Q: The target is the UPF0250 protein HKO88_09215 from a Xanthomonadales bacterium: MASVNPPKNTQNEQETLFEFPCKFPVKAMGRDEKSLEALVTGIVLRHAELWMDEPVTTIPSSSGTYLSVTVTIEATSKPQLDRIYQDLTDCEQVLIAL

The starting antibody Fv, with each chain numbered sequentially, is: VH: QVQLVQSGAEVKKPGASVKLSCKASGYTFTSNYVNWVRQAPGQGLEWIGRISMKLGLTSYAQKFQGRATLTADESTSTAYMELSSLRSEDTAVYFCARASSGDDEGLTGYWGQGTLVTVSS VL: DIQMTQSPSSLSASVGDRVTITCRASQSVRALLNWYQQKPGKAPKLLIYAASFLASGVPSRFSGSGSGTDFTLTISSLQPEDFATYYCQQLDSDARTFGQGTKVEIK

Modelled complex:
Amino acid sequence: MASVNPPKNTQNEQETLFEFPCKFPVKAMGRDEKSLEALVTGIVLRHAELWMDEPVTTIPSSSGTYLSVTVTIEATSKPQLDRIYQDLTDCEQVLIAL
Amino acid sequence: QVQLVQSGAEVKKPGASVKLSCKASGYTFTSNYVNWVRQAPGQGLEWIGRISMKLGLTSYAQKFQGRATLTADESTSTAYMELSSLRSEDTAVYFCARASSGDDEGLTGYWGQGTLVTVSS
Amino acid sequence: DIQMTQSPSSLSASVGDRVTITCRASQSVRALLNWYQQKPGKAPKLLIYAASFLASGVPSRFSGSGSGTDFTLTISSLQPEDFATYYCQQLDSDARTFGQGTKVEIK
Repeated sequence: MASVNPPKNTQNEQETLFEFPCKFPVKAMGRDEKSLEALVTGIVLRHAELWMDEPVTTIPSSSGTYLSVTVTIEATSKPQLDRIYQDLTDCEQVLIAL
Repeated sequence: QVQLVQSGAEVKKPGASVKLSCKASGYTFTSNYVNWVRQAPGQGLEWIGRISMKLGLTSYAQKFQGRATLTADESTSTAYMELSSLRSEDTAVYFCARASSGDDEGLTGYWGQGTLVTVSS
Repeated sequence: DIQMTQSPSSLSASVGDRVTITCRASQSVRALLNWYQQKPGKAPKLLIYAASFLASGVPSRFSGSGSGTDFTLTISSLQPEDFATYYCQQLDSDARTFGQGTKVEIK
């Protein structure tokens, strides 16, 4: 019995791995600047509501050069996440969005 | 268009309970929080609590712990708020407000019309 | 729960005035603060979210600033439609408490 090994669209596999709604930690990294936490928070909240009791957190990198801001949301769809990451990517102060 | 349609005005006696409803209409929504806010005559806004429509997760202001109960029926897109042991100071307009996710509508920008609850002997 | 205190409770102003309203939290709420406008008999309308971000469709004469415990809403040039009551609301932690409101009245 030969089994068919169907090719899978990478985006479809990624979409089927997310069971919405879900708890989703949006993380953005940038240089240690006073406004980074507020900026990342505002960008994320434009498109999403905070996951129930999860605080927004900001943690310095081990070297102290960067800050990592985590905003945990109720993610409702892949298009929602795509909009969030696009806006973070467009933000000059954000060096990496994860 | 998203609309939040709330149940009609209620007149209650002290000690009774009231259960208010808030039905979303329009396009189908994914899981979203519904907030409940009240406003006594001539007073400011007072947050009561919120519920996730799909997951049933709730949080309450301390003042309402034990008296308010938020529930949701995802199949009818209806959120409910029950307030027990009513007192005259519970007389207020009760609003539901949707803090939805997604595009620009992820903000708390949709409010129901409000339901007047009058508590009098 | 986090207590939110607005100042002033009311003010009188003329069209064209710059109006400043403050909101103080009893503990840090980071940038998790919204501003609302409410006219009599109406539901509140979101103006500012995350302390400083303008909600869609809100005129640019409105601005917000602050983080931590101290926040400010500014109307740079008051218009006739801006006479209303303004509320802050914190969204940090479990409870999402409102300030007591600031009524902006025509002089």

A: All structures and effects here are predicted by a model, not measured, and real binding may differ.

Q: With heavy Y33E, is binding to the target tightened or loosened?

A: Greatly loosened, by the look of the prediction. This CDR-H1 tyrosine rests against target E49, M52 and E74 and hydrogen-bonds to the M52 backbone. With glutamate, the model cannot place the antibody reliably. A negative charge between two target acids is the likely problem.

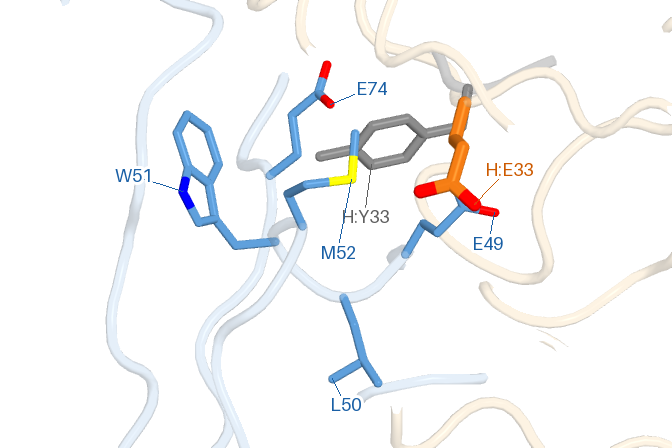
Heavy Y33E overlaid on the earlier pose near target E49, M52 and E74, with the old side chain gray, the new one orange and target residues blue. These views use one predicted model apiece and draw its polar contacts as dashes; only those that persist from model to model count as bonds in the text.

Q: Gain, loss or no change from heavy S52Y?

A: A predicted loss. The serine, in CDR-H2, only grazes target E74, and the tyrosine variant has no dependable pose. There may be too little room for a ring.

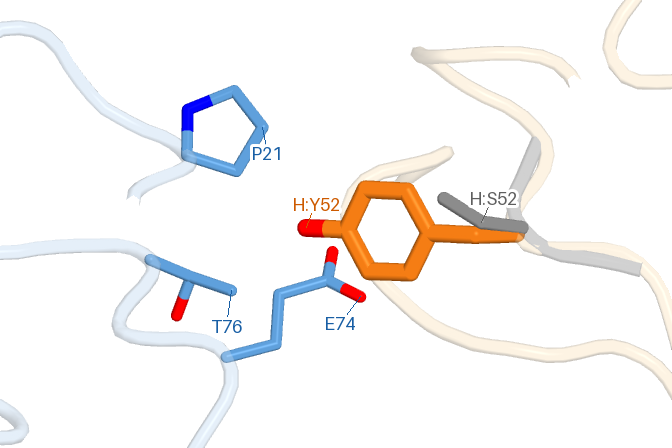
Heavy S52Y overlaid on the earlier pose, with target P21, E74 and T76.

Q: Does heavy T108L reduce the antibody's affinity for the target?

A: Yes, predicted affinity falls sharply. This CDR-H3 threonine makes no lasting target contact, yet leucine leaves the binding mode uncertain. The contacts don't explain it; perhaps threonine supports the loop's shape.

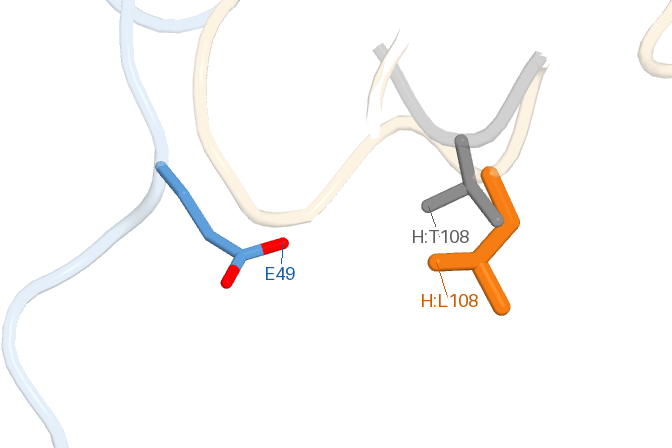
Heavy T108L overlaid on the earlier pose, with target E49.

Q: Tell me whether light L32R leaves the antibody binding better or worse than the reference, the best design so far.

A: Much worse, as modelled. The CDR-L1 leucine nestles against target L50 and V56, and with arginine no convincing complex emerges. A long, charged side chain probably suits that hydrophobic patch poorly.

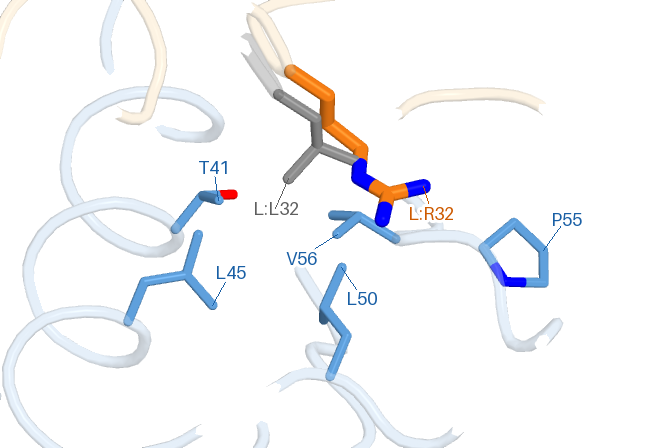
Light L32R with target T41, L45, L50 and V56.

Q: Is the light L32Y variant worse at binding than the reference?

A: Yes, it is predicted to be far worse. Tyrosine also replaces leucine's fit against target L50 and V56 with an unreliable pose. Both replacements are larger and more polar, suggesting that this spot prefers a compact, nonpolar side chain.

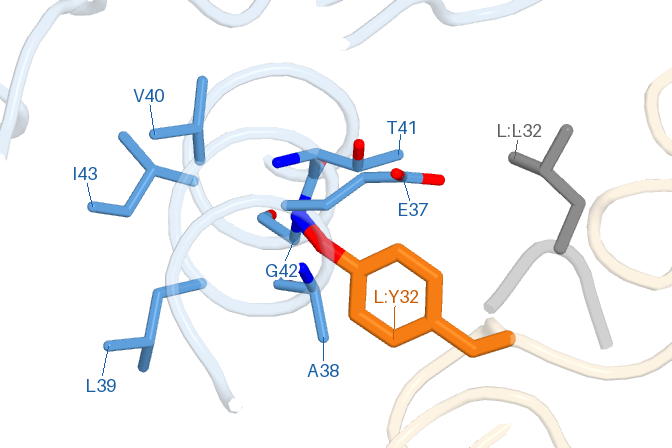
Light L32Y with target E37, A38, T41 and G42.

Q: With heavy L57V, does binding tighten or loosen?

A: It is expected to loosen considerably. In CDR-H2, leucine lies against target W51 and M52, whereas the valine variant cannot be placed with confidence. Valine is hydrophobic too, but shorter and branched nearer the backbone, so it may not reach them.

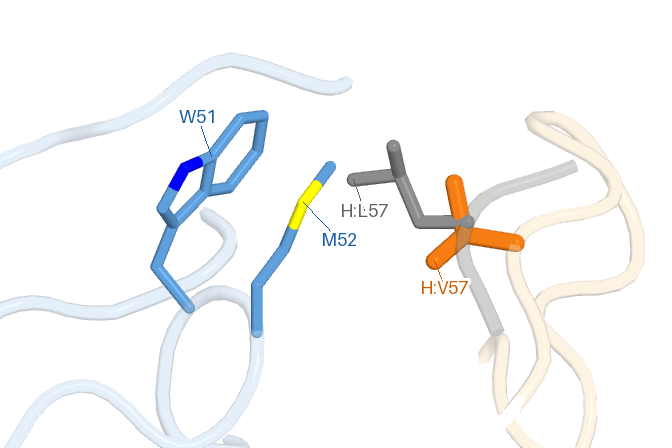
Heavy L57V with target W51 and M52.

Q: Is heavy A99S a gain, a loss or no change?

A: A predicted gain. The CDR-H3 alanine simply touches target E49, while serine hydrogen-bonds to it. A small hydroxyl plausibly satisfies the carboxylate without crowding it, although heavy Y33 loses its bond to the target M52 backbone. Heavy A99S joins the reference.

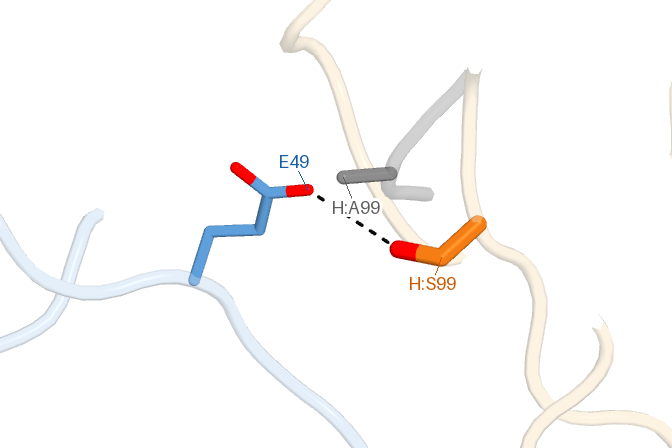
Heavy A99S with target E49, the old antibody overlaid on the new pose.

Q: Does heavy Y33R lower affinity?

A: Yes, computed affinity drops steeply. In the current reference, tyrosine touches target E49, M52 and E74 and hydrogen-bonds to E74. Arginine forms salt bridges with both acids and bonds to the target L50 backbone, but it gives up M52, and heavy R50 loses its own bond to that backbone. The new pairings look attractive, so they don't explain the drop; the two arginines may be competing for one site.

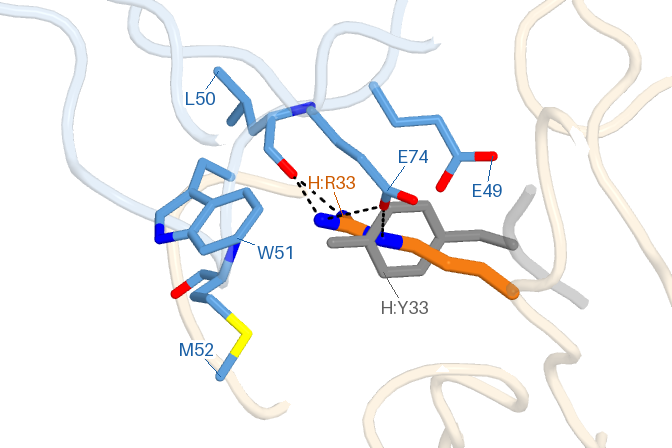
Heavy Y33R with target E49, L50, M52 and E74.

Q: Does heavy Y33Q leave binding better or worse than the reference?

A: Better, the model predicts. Glutamine keeps tyrosine's contact with target E49 and its hydrogen bond to E74, and adds a bond to the target L50 backbone. Both it and heavy L57 lose touch with target M52. Given the glutamate and arginine results, this position seems to favor an uncharged hydrogen-bonding group. Heavy Y33Q is carried forward alongside A99S.

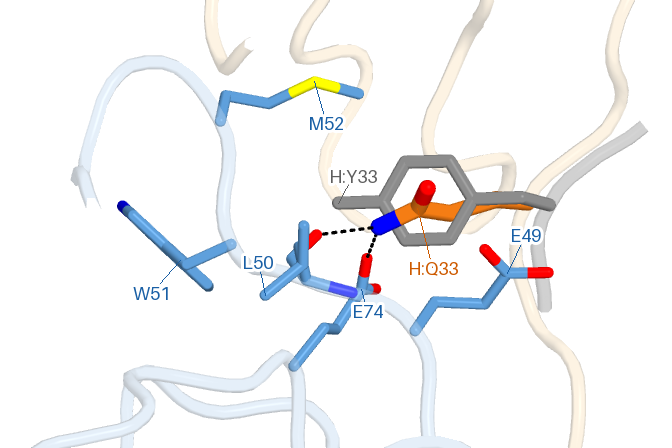
Heavy Y33Q with target E49, L50, M52 and E74.

Q: Is the heavy K54A variant a weaker binder than the reference?

A: Yes, much weaker in the prediction. This CDR-H2 lysine hydrogen-bonds to the backbone of target F20 and lies along P21. Alanine has neither the reach nor the amine, which probably explains why the model no longer settles on a pose.

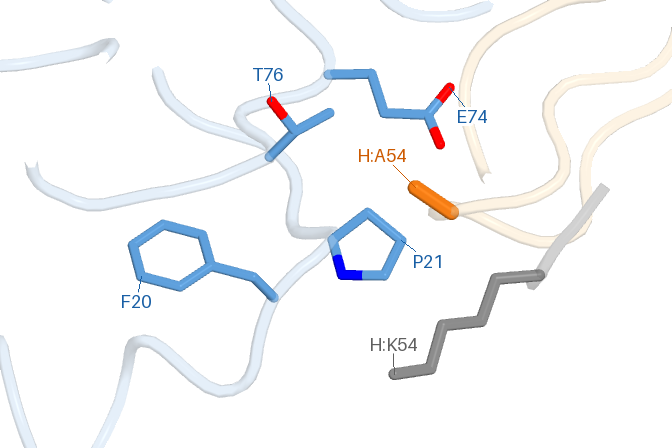
Heavy K54A overlaid on the earlier pose, with target F20 and P21.

Q: With heavy L107I, is binding tightened or loosened?

A: Seemingly neither, going by the model. The CDR-H3 leucine brushes target L45 and R46, and isoleucine sits more firmly against R46. Light D94 gains contact with target D53, while the heavy T30 backbone loses a hydrogen bond to target T76. These small shifts may cancel, and the reference keeps leucine.

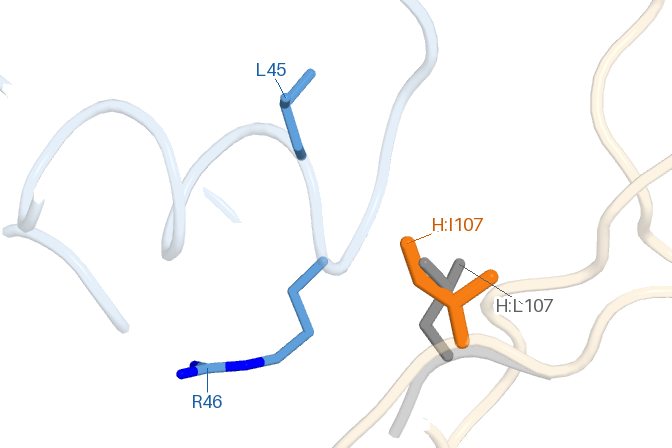
Heavy L107I with target L45 and R46.

Q: Gain, loss or no change from light R30K?

A: A large predicted loss. This CDR-L1 arginine touches target E37 and V56, forming a salt bridge with the former and a hydrogen bond to the latter's backbone. Lysine keeps the charge, yet the pose becomes doubtful. Its single amine presumably cannot span those partners as arginine's broad guanidinium group does.

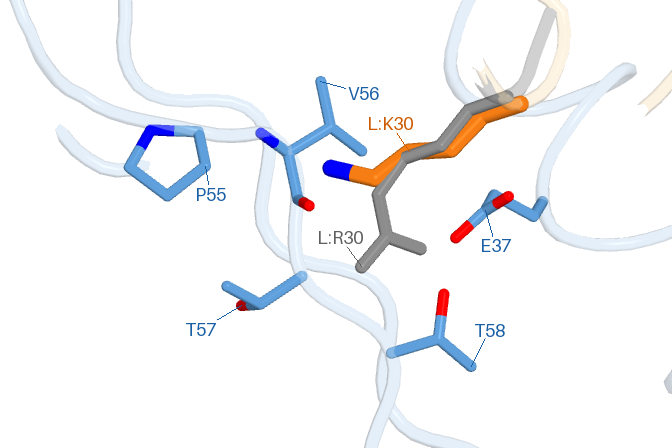
Light R30K overlaid on the earlier pose, with target E37, V56 and T58.

Q: Does light A31Y reduce affinity?

A: No, predicted affinity increases. The CDR-L1 alanine reaches only target A38, whereas tyrosine spreads across E37, A38 and T41, and covering more of that helix likely helps. Heavy L57 regains target M52 and heavy S99 again bonds to target E49, though light R30 no longer lies as closely against E37. Light A31Y enters the reference.

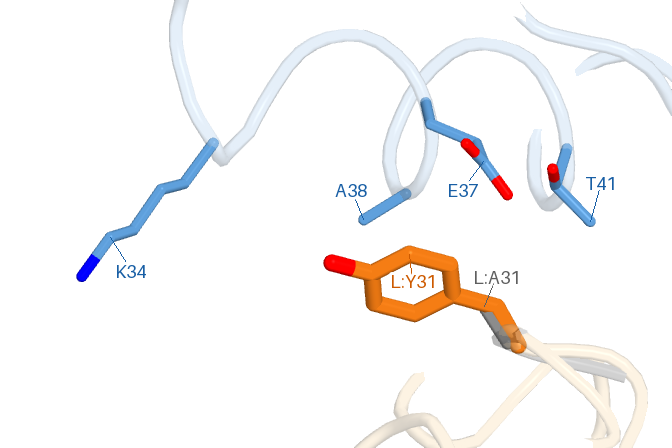
Light A31Y with target K34, E37, A38 and T41.

Q: Tell me whether light A95S leaves binding better or worse than the reference.

A: Neither; modelled binding looks about equal. At this CDR-L3 position, neither alanine nor serine contacts the target consistently, so the hydroxyl appears to have little to offer. Alanine stays.

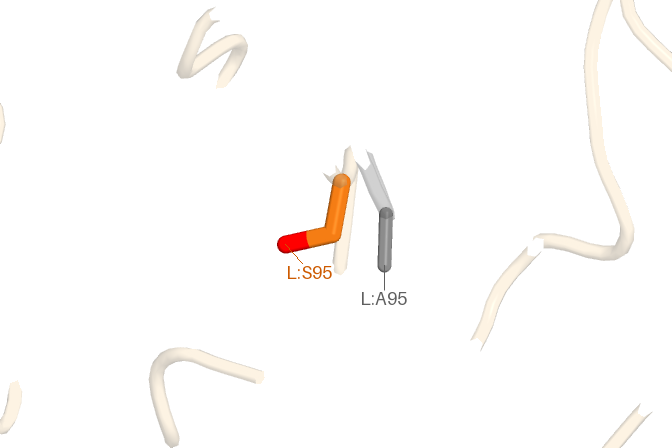
Light A95S, with no target residue close enough to be drawn.

Q: Is the light R30F variant worse at binding than the reference?

A: Yes, far worse, as computed. Phenylalanine touches target E37 and V56 but cannot supply arginine's salt bridge to E37 or its hydrogen bonds to T58 and the V56 backbone. The antibody shifts, separating heavy S31 from its bond to target E49, heavy R50 from the target L50 backbone, and light Y49 from target L45. Taken with lysine, this suggests that arginine's charge and geometry together anchor the pose.

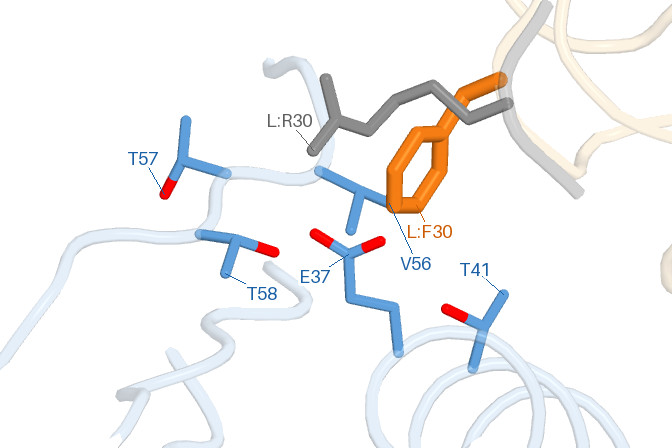
Light R30F with target E37, V56 and T58.

Q: With light Y49R, does binding tighten or loosen?

A: It loosens greatly in the prediction. This framework tyrosine covers target G42, L45 and R46 and hydrogen-bonds to R46, while arginine manages only a bond to the L45 backbone. Heavy L107 picks up target H47, but heavy T30 and R50 lose their bonds to target T76 and L50 respectively, and light Y31 leaves target T41. Losing the ring's flat fit against the helix probably hurts, as may a positive charge near target R46.

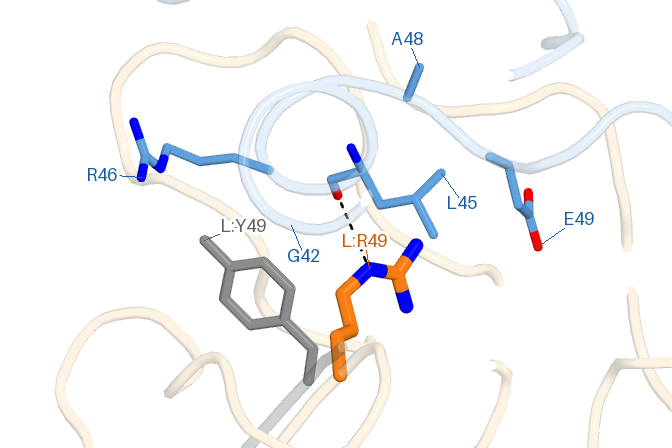
Light Y49R with target G42, L45 and R46.

Q: Is heavy S31D a gain, a loss or no change?

A: No appreciable change is predicted. The CDR-H1 serine touches target E49 and hydrogen-bonds to it. Aspartate keeps the contact but trades the bond for a like charge nearby. That would normally be unfavorable, and the contacts don't explain the tolerance. The reference keeps serine.

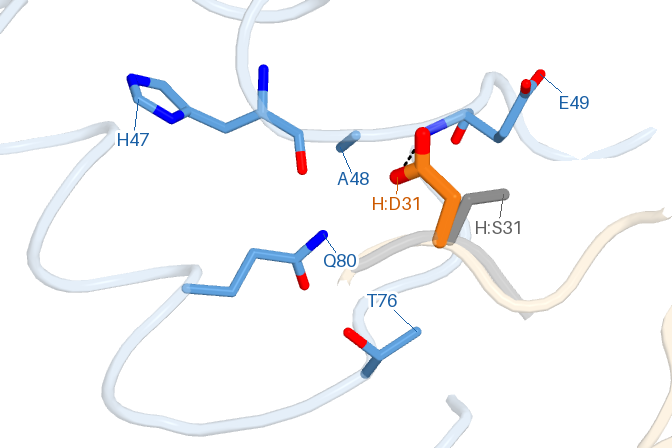
Heavy S31D with target H47, E49 and T76.

Q: Does light R96L reduce affinity?

A: Yes, affinity is expected to decrease. The CDR-L3 arginine forms a salt bridge with target E49, whereas leucine finds no stable partner. Heavy Q33 gains a backbone hydrogen bond to target E49 and contact with M52, but heavy R50 loses its bond to target L50, heavy L57 leaves target M52, and light Y31 leaves target T41. The missing charge pair is the likeliest cause.

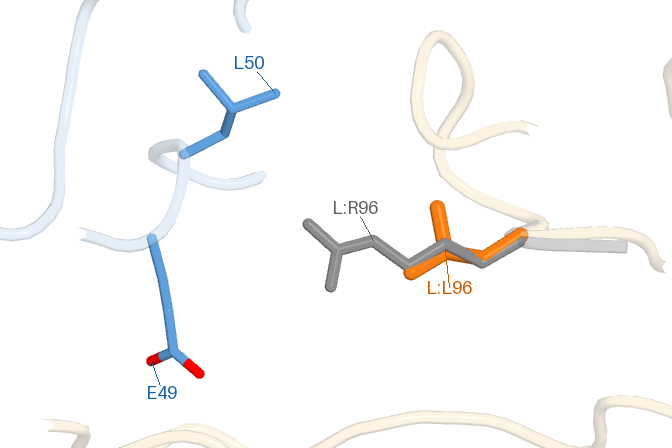
Light R96L with target E49 and L50.

Q: Which design comes out best overall?

A: The one carrying heavy Y33Q/A99S and light A31Y. It is predicted to bind far better than the starting antibody, with a confidently modelled interface. Its sequence is: VH: QVQLVQSGAEVKKPGASVKLSCKASGYTFTSNQVNWVRQAPGQGLEWIGRISMKLGLTSYAQKFQGRATLTADESTSTAYMELSSLRSEDTAVYFCARSSSGDDEGLTGYWGQGTLVTVSS VL: DIQMTQSPSSLSASVGDRVTITCRASQSVRYLLNWYQQKPGKAPKLLIYAASFLASGVPSRFSGSGSGTDFTLTISSLQPEDFATYYCQQLDSDARTFGQGTKVEIK

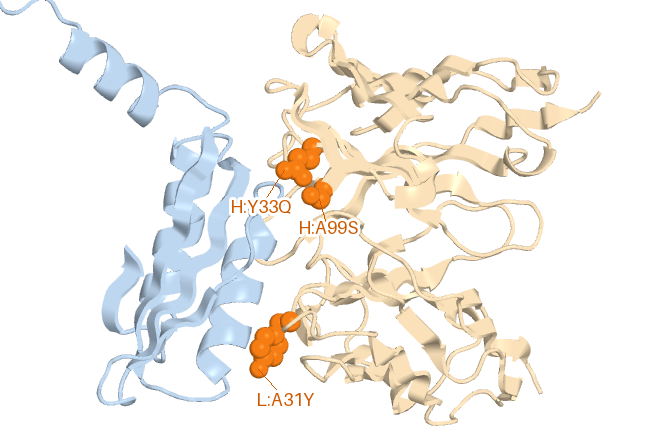
The whole final complex, with the target pale blue, the antibody pale orange and side chains that differ from the start as orange spheres.

Q: What does this target want from a binder?

A: Around target E49 and E74, the predictions favor neutral hydrogen-bonding side chains, glutamine at heavy 33 and a small serine at heavy 99, with light R96 supplying a countercharge to E49. Target E37 and the V56 backbone call for arginine specifically at light 30, and target F20 and P21 suit the long lysine at heavy 54.

The nonpolar patches favor a close fit, with leucine at light 32 against target L50 and V56 and leucine at heavy 57 against target W51 and M52. The target helix from E37 to R46 favors tyrosine rings at light 31 and 49.

The predictions argue against either charge at heavy 33, bulky residues at heavy 52 or light 32, shortening heavy 54 or 57, replacing the arginines at light 30 and 96, and arginine at light 49. Heavy T108 is also best kept, although it has no lasting target contact. Heavy 31, heavy 107 and light 95 tolerate the changes tried, with no predicted benefit.